Engineer: The binder covers a mostly helical surface of the transcriptional activator HlyU from Pseudomonadota, where hydrophobic side chains lie among arginines and an aspartate.

The target sequence is: MEMINAIEALGALAQETRLEIFRTLVRAHSPNADEAGLPAGGLAEQLGVAAPTLSFHLKELTRAGLVSARRDGRSIIYTANLGGMRALADYLLEDCCQGACAPALEETGT

The starting minibinder, 80 residues long, is: SNDPIVEGKAKLLAILYEAFDRRMAGKPFSEKEKKKALKRADRILNNSIKRTDKKYGDSKYGRGGKRLLRLFFLITLAML

Analyst: The binder's first helix lies along the target from Leu82 to Cys96, while its third helix also reaches target Leu10, Leu19, Phe22 and Arg23. Every structure and outcome here is computed, and nothing is measured. Each design is compared with the parent sequence, meaning the best one so far.

Engineer: Binder Tyr17, in the first helix, touches target Arg86, Ala89, Asp90 and Leu93, with hydrogen bonds to Asp90 and the Ala89 backbone. Explain what Y17I does to binding.

Analyst: It impairs predicted binding. No reliable bound arrangement emerges, so there are no new contacts to inspect. This sequence may depend on the tyrosine's reach or hydrogen bonds.

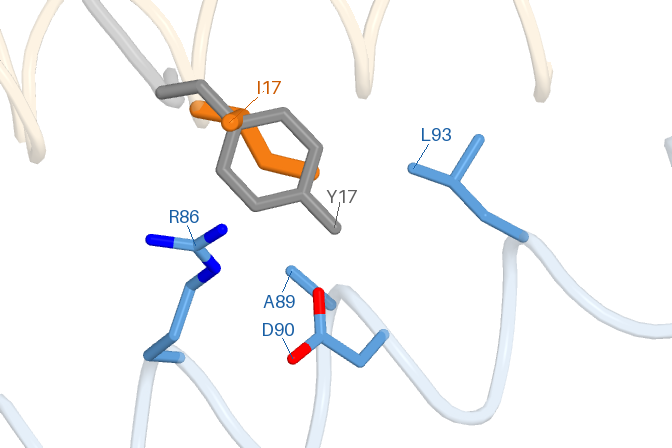
Y17I is shown with the old side chain gray, the new one orange, and target Arg86, Ala89, Asp90 and Leu93 blue. Here and below, any dashes link polar atoms that lie close in one sampled model; the text counts only contacts that most of the models share.

Engineer: In the third helix, binder Ala78 rests against target Phe22. Does A78V make the association less stable?

Analyst: No, modelled stability is about the same. Valine touches target Leu19 as well as Phe22, and binder Met24 meets target Leu82. The extra bulk seems to fit without helping, so alanine stays.

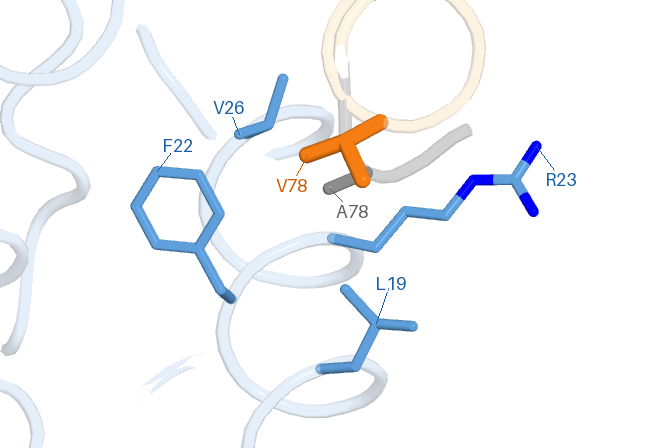
A78V is shown with target Leu19, Phe22, Arg23 and Val26.

Engineer: Back at binder Tyr17, with its hydrogen bonds to target Asp90, would Y17L bind better or worse than the parent sequence?

Analyst: Worse, by prediction, and the binder's placement becomes uncertain. Like isoleucine, leucine lacks the ring and hydroxyl, which may be needed in this setting.

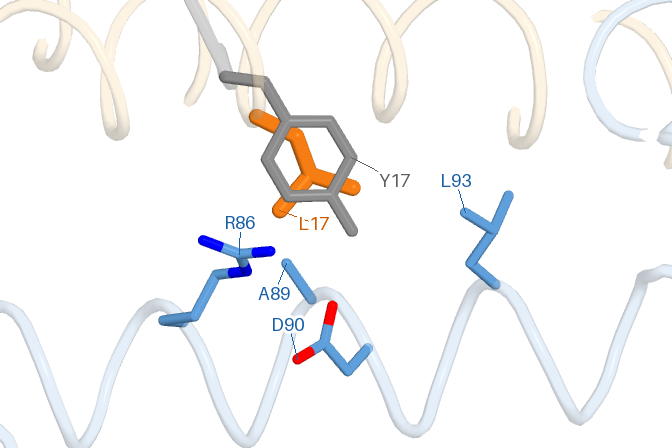
Y17L is shown with target Arg86, Ala89, Asp90 and Leu93.

Engineer: The binder's own Arg23, in the first helix, touches target Val26 and Leu82 and hydrogen-bonds to the Val26 backbone. How does R23Y alter recognition?

Analyst: Predicted recognition worsens, with no convincing complex. A rigid ring probably cannot reach that backbone as flexible arginine does.

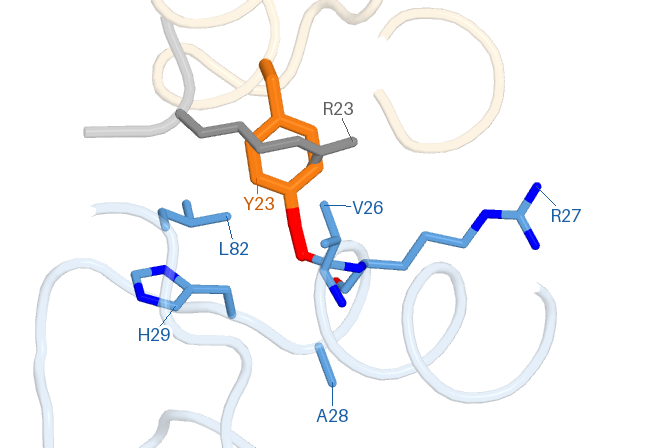
R23Y is shown with target Val26, Arg27, His29 and Leu82.

Engineer: Binder Ile5, early in the first helix, has no lasting contact with the target. Can you tell me whether I5F damages the interface?

Analyst: No, it is predicted to benefit binding greatly, and this design becomes the parent sequence. Phe5 has no consistent target partner either. Binder Met24 picks up target Leu82, but that also happens with A78V to no advantage, so the contacts do not explain the gain.

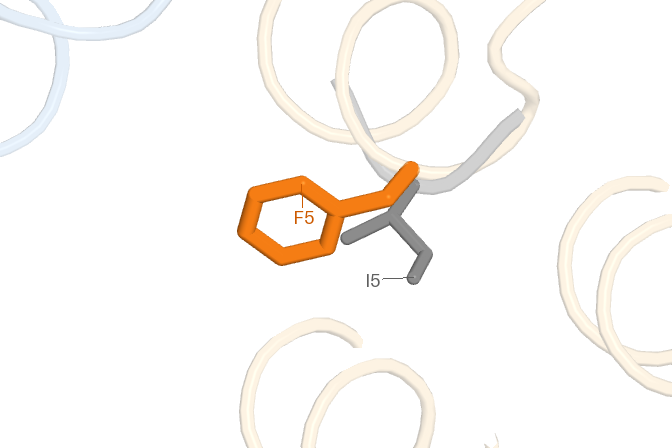
I5F is shown with the old binder laid onto the new pose and no target residue close enough to draw.

Engineer: Binder Phe20, in the first helix, lies against target Leu82 and Arg86. What does F20I do to binding?

Analyst: It greatly enhances predicted binding and is carried forward. Ile20 sits against target Met85 and Arg86, and the binder shifts. Its Leu71, Ile75 and Ala78 gain target Ala14, Leu13 and Arg23, respectively. Meanwhile binder Leu16 eases off target Ala89, binder Arg23 leaves target Leu82, and binder Leu77 loses a backbone hydrogen bond to target Arg23. The smaller side chain may let both helices settle into a better fit.

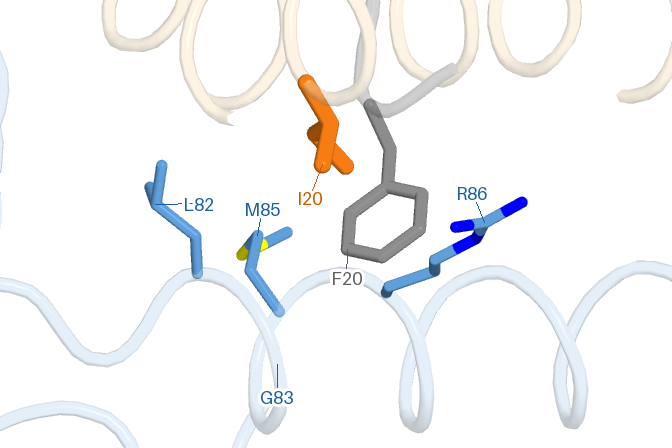
F20I is shown with target Leu82, Gly83, Met85 and Arg86.

Engineer: In this parent sequence, binder Tyr17 still touches target Arg86, Ala89, Asp90 and Leu93 and hydrogen-bonds to Asp90. Does Y17I make the association less stable here?

Analyst: No, the computed association becomes more stable, and the edit is kept. Ile17 contacts target Arg86 and Ala89, and binder Asp21 now rests against its salt-bridge partner, target Arg86. The same edit hurts the starting sequence, so its value depends on context. With Phe5 and Ile20 in the binder, a compact side chain may suit the shifted interface better.

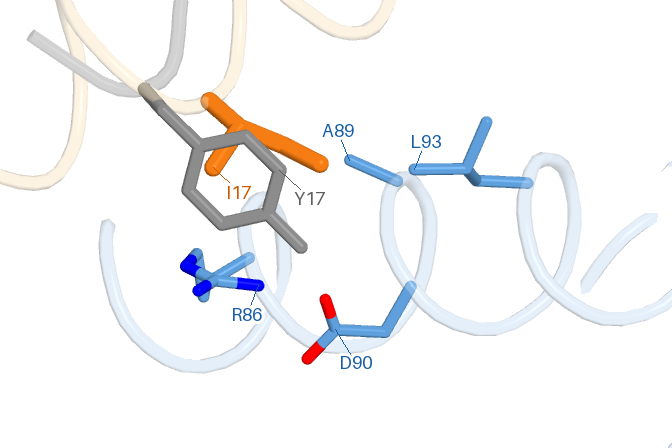
Y17I is shown with target Arg86, Ala89, Asp90 and Leu93.

Engineer: Binder Met79, in the third helix, sits among target Phe22, Val26, Leu82 and Met85. Would M79G bind better or worse than the parent sequence?

Analyst: Far worse, the prediction says, and no dependable binding mode remains. Glycine likely leaves that hydrophobic pocket empty and may also loosen the helix.

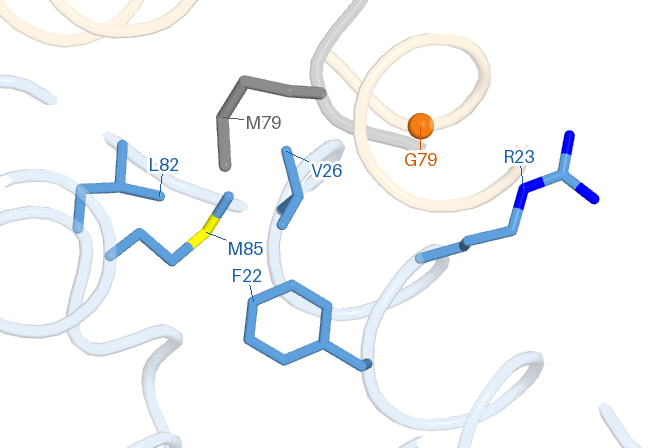
M79G is shown with target Phe22, Val26, Leu82 and Met85.

Engineer: Nearby, binder Leu77 now has no regular target partner. How does L77F alter recognition?

Analyst: Modelled recognition is essentially unchanged, so leucine stays. The ring reaches target Arg23, but leaning on a flexible, charged side chain may add little.

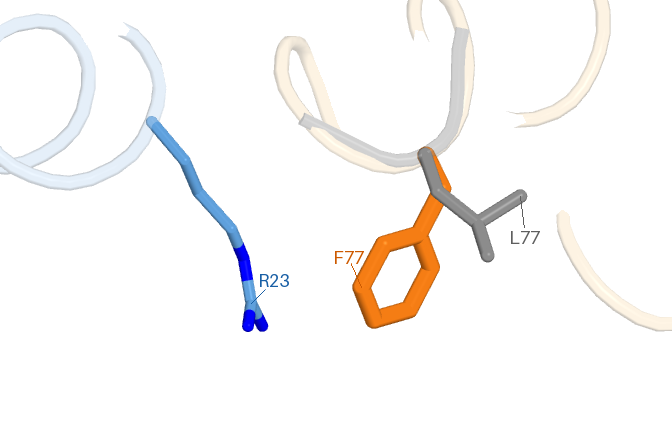
L77F is shown with target Arg23.

Engineer: Binder Lys9, in the first helix, touches target Cys96 and hydrogen-bonds to the backbone of target Leu92. Does K9E damage the interface?

Analyst: No, binding is expected to hold, though the edit is not kept. Glutamate retains the Cys96 contact without the hydrogen bond, suggesting that neither that bond nor the positive charge is essential.

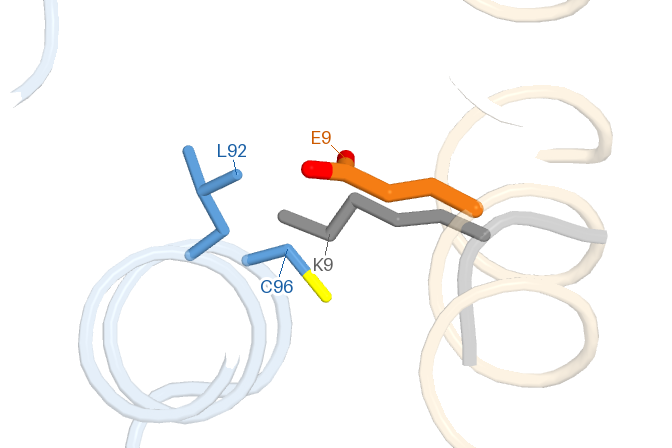
K9E is shown with target Leu92 and Cys96.

Engineer: One turn earlier, binder Val6 also touches target Cys96. Explain what V6M does to binding.

Analyst: It leaves predicted binding about the same, and valine stays. Methionine meets the same cysteine, so its extra length apparently finds nothing useful.

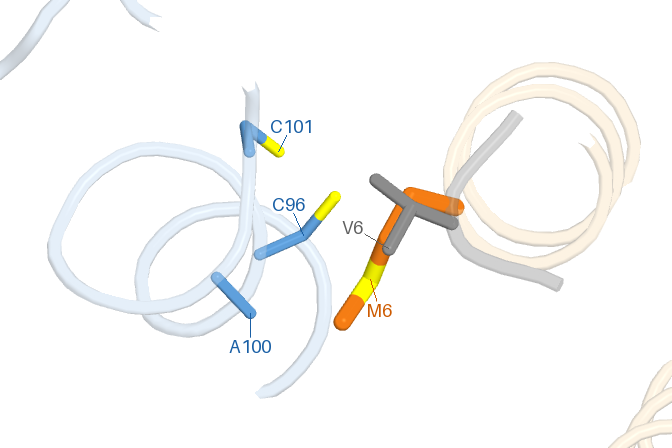
V6M is shown with target Cys96, Ala100 and Cys101.

Engineer: Binder Leu74, in the third helix, rests on target Leu19. Does L74F make the association less stable?

Analyst: No, computed stability is similar, and the parent sequence stands. The ring only grazes Leu19, while binder Ile17 gains target Leu93. Those changes may offset each other.

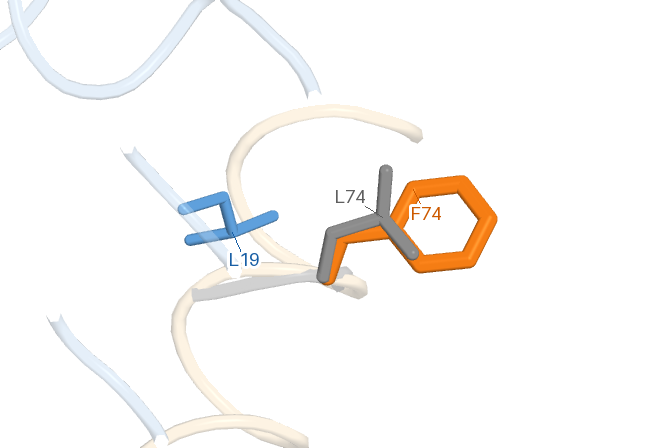
L74F is shown with target Leu19.

Engineer: Binder Leu80, just beyond the third helix, makes no persistent target contact. Would L80I bind better or worse?

Analyst: Neither, as predicted binding is about the same, so leucine remains. Isoleucine just brushes target Arg27, probably too lightly to matter.

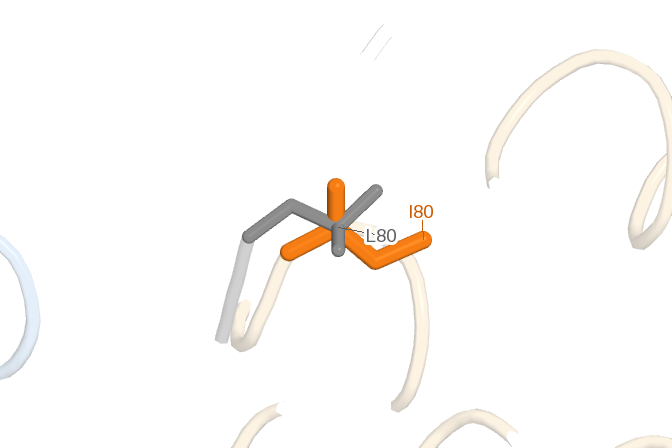
L80I is shown with no target residue close enough to draw.

Engineer: Returning to binder Met79, among target Phe22, Val26, Leu82 and Met85, how does M79E alter recognition?

Analyst: Predicted recognition worsens sharply, and the binder cannot be placed with confidence. Burying a negative charge among hydrophobic side chains likely costs too much, since it must give up its surrounding water.

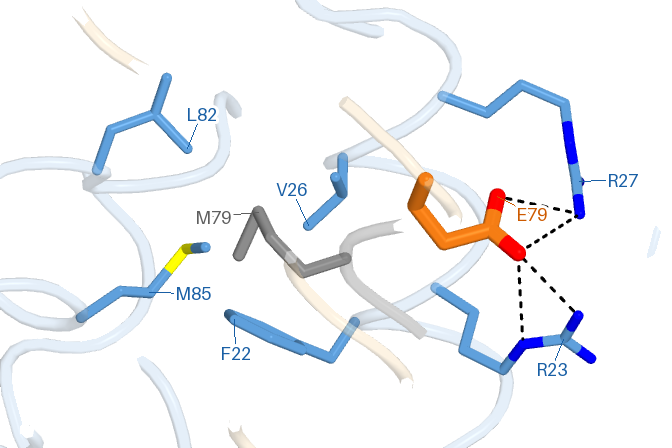
M79E is shown with target Phe22, Arg23, Val26, Arg27, Leu82 and Met85.

Engineer: Can you tell me whether M79R, replacing the same methionine in that pocket, damages the interface?

Analyst: Yes, binding is expected to suffer badly, again without a well-defined complex. Arginine has length but ends in a charge. Together with glycine and glutamate, it suggests that the pocket needs nonpolar filling.

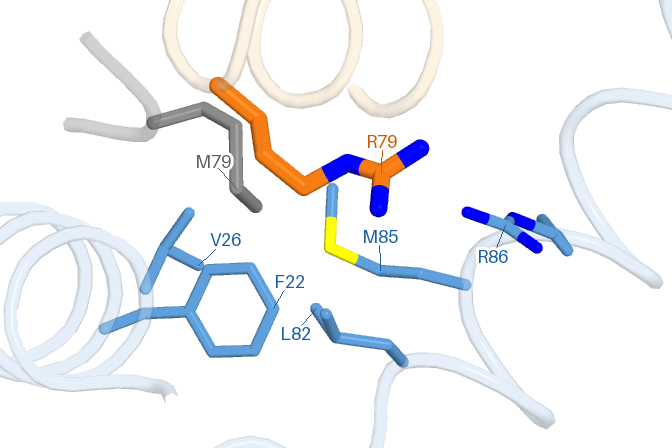
M79R is shown with target Phe22, Val26, Leu82, Met85 and Arg86.

Engineer: Binder Leu16, in the first helix, only skims target Met85 and Ala89. What does L16F do to binding?

Analyst: It impairs modelled binding. Phenylalanine engages both residues more fully, but binder Ile75 loses target Met85. The ring may gain its place at that neighbour's expense.

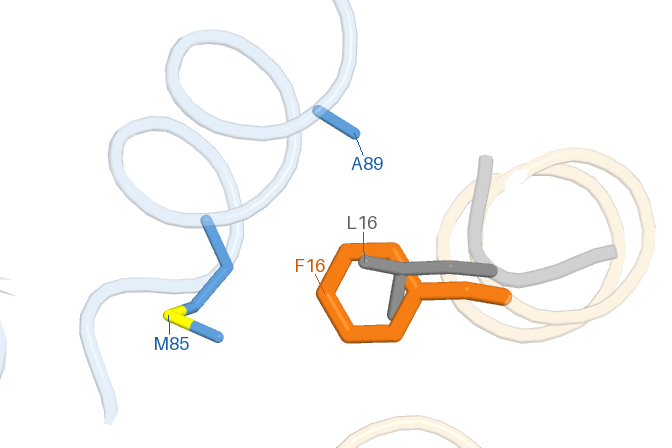
L16F is shown with target Met85 and Ala89.

Engineer: In the same helix, the binder's Leu13 lies against target Leu92 and Leu93. Does L13F make the association less stable?

Analyst: Yes, the predicted association is less stable. The ring keeps both partners and adds target Ala89, but the binder moves. Its Asp21 no longer nestles against target Arg86, and its Met79 loses target Met85. The added bulk probably levers other parts out of position.

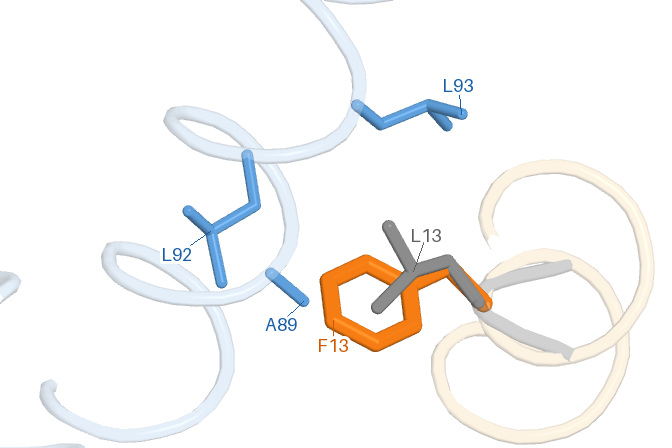
L13F is shown with target Ala89, Leu92 and Leu93.

Engineer: Binder Leu71, in the third helix, touches target Ala14. Would L71N bind better or worse than the parent sequence?

Analyst: It is predicted to bind far worse, with no trustworthy placement on the target. Polar asparagine likely suits this hydrophobic patch poorly, and it is also less inclined than leucine to form a helix.

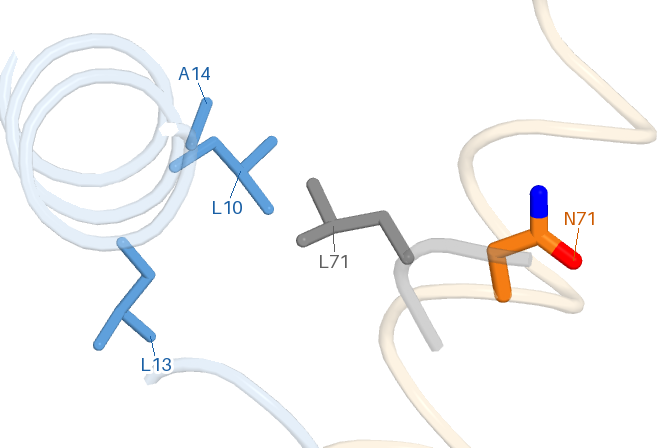
L71N is shown with target Leu10, Leu13 and Ala14.

Engineer: Binder Ala78 now rests against target Arg23. How does A78L alter recognition?

Analyst: Computed recognition worsens. Leucine touches target Leu19 and Arg23 and makes a backbone hydrogen bond with target Arg27. However, the binder shifts, its Leu71 loses target Ala14, and its Ile75 loses target Leu13 and Met85. Valine is tolerated in the starting sequence, but leucine may be large enough to displace the third helix here.

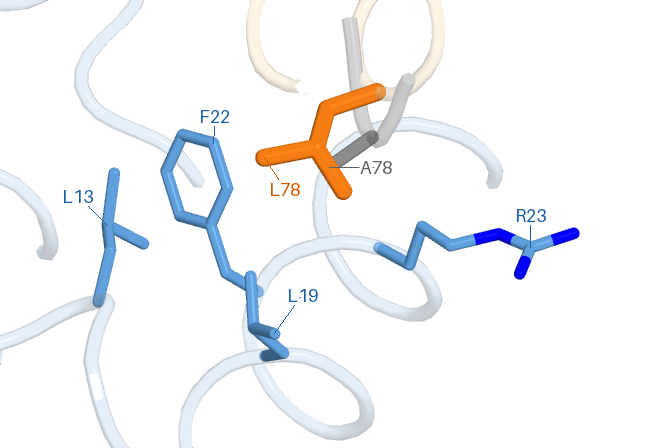
A78L is shown with target Leu13, Leu19, Phe22 and Arg23.

Engineer: Which design ranks best overall?

Analyst: It is I5F+Y17I+F20I, which has a confidently modelled interface and is predicted to bind far better than the start.

Its sequence is: SNDPFVEGKAKLLAILIEAIDRRMAGKPFSEKEKKKALKRADRILNNSIKRTDKKYGDSKYGRGGKRLLRLFFLITLAML

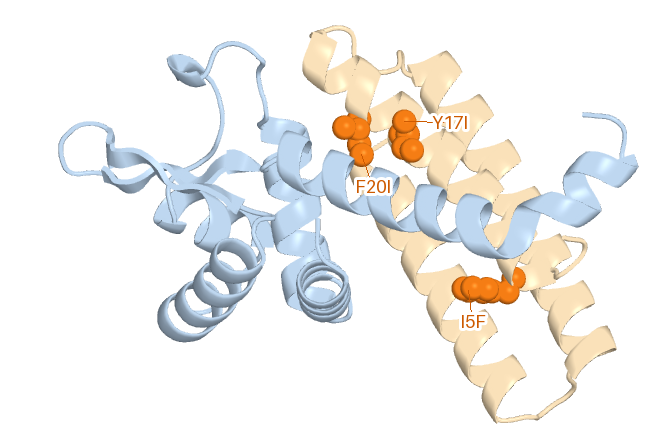
The whole final complex is shown with the target pale blue, the binder pale orange, and side chains that differ from the start as orange spheres.

Engineer: What does this target want from a binder?

Analyst: The predictions favor two helices bearing hydrophobic side chains of well-matched size. On the third, binder Met79 fills the pocket of target Phe22, Val26, Leu82 and Met85, binder Leu71 covers target Ala14, and binder Ile75 spans target Leu13 and Met85.

On the first, they favor binder Leu13 against target Leu92 and Leu93, and isoleucines at 20 and 17 around target Met85, Arg86 and Ala89, although Ile17 helps only in the design already carrying Phe5 and Ile20. Binder Asp21 pairs with target Arg86, and arginine is preferred to tyrosine at binder position 23, beside target Val26. Binder Phe5 is strongly favored for reasons that remain unclear.

Binder positions 6, 9, 74, 77 and 80 tolerate the edits tried without predicted gain. The predictions argue against glycine or a charge at binder position 79, polar asparagine at 71, phenylalanine at 13 or 16, and leucine at 78, where the larger residues add local contacts while costing others across the interface.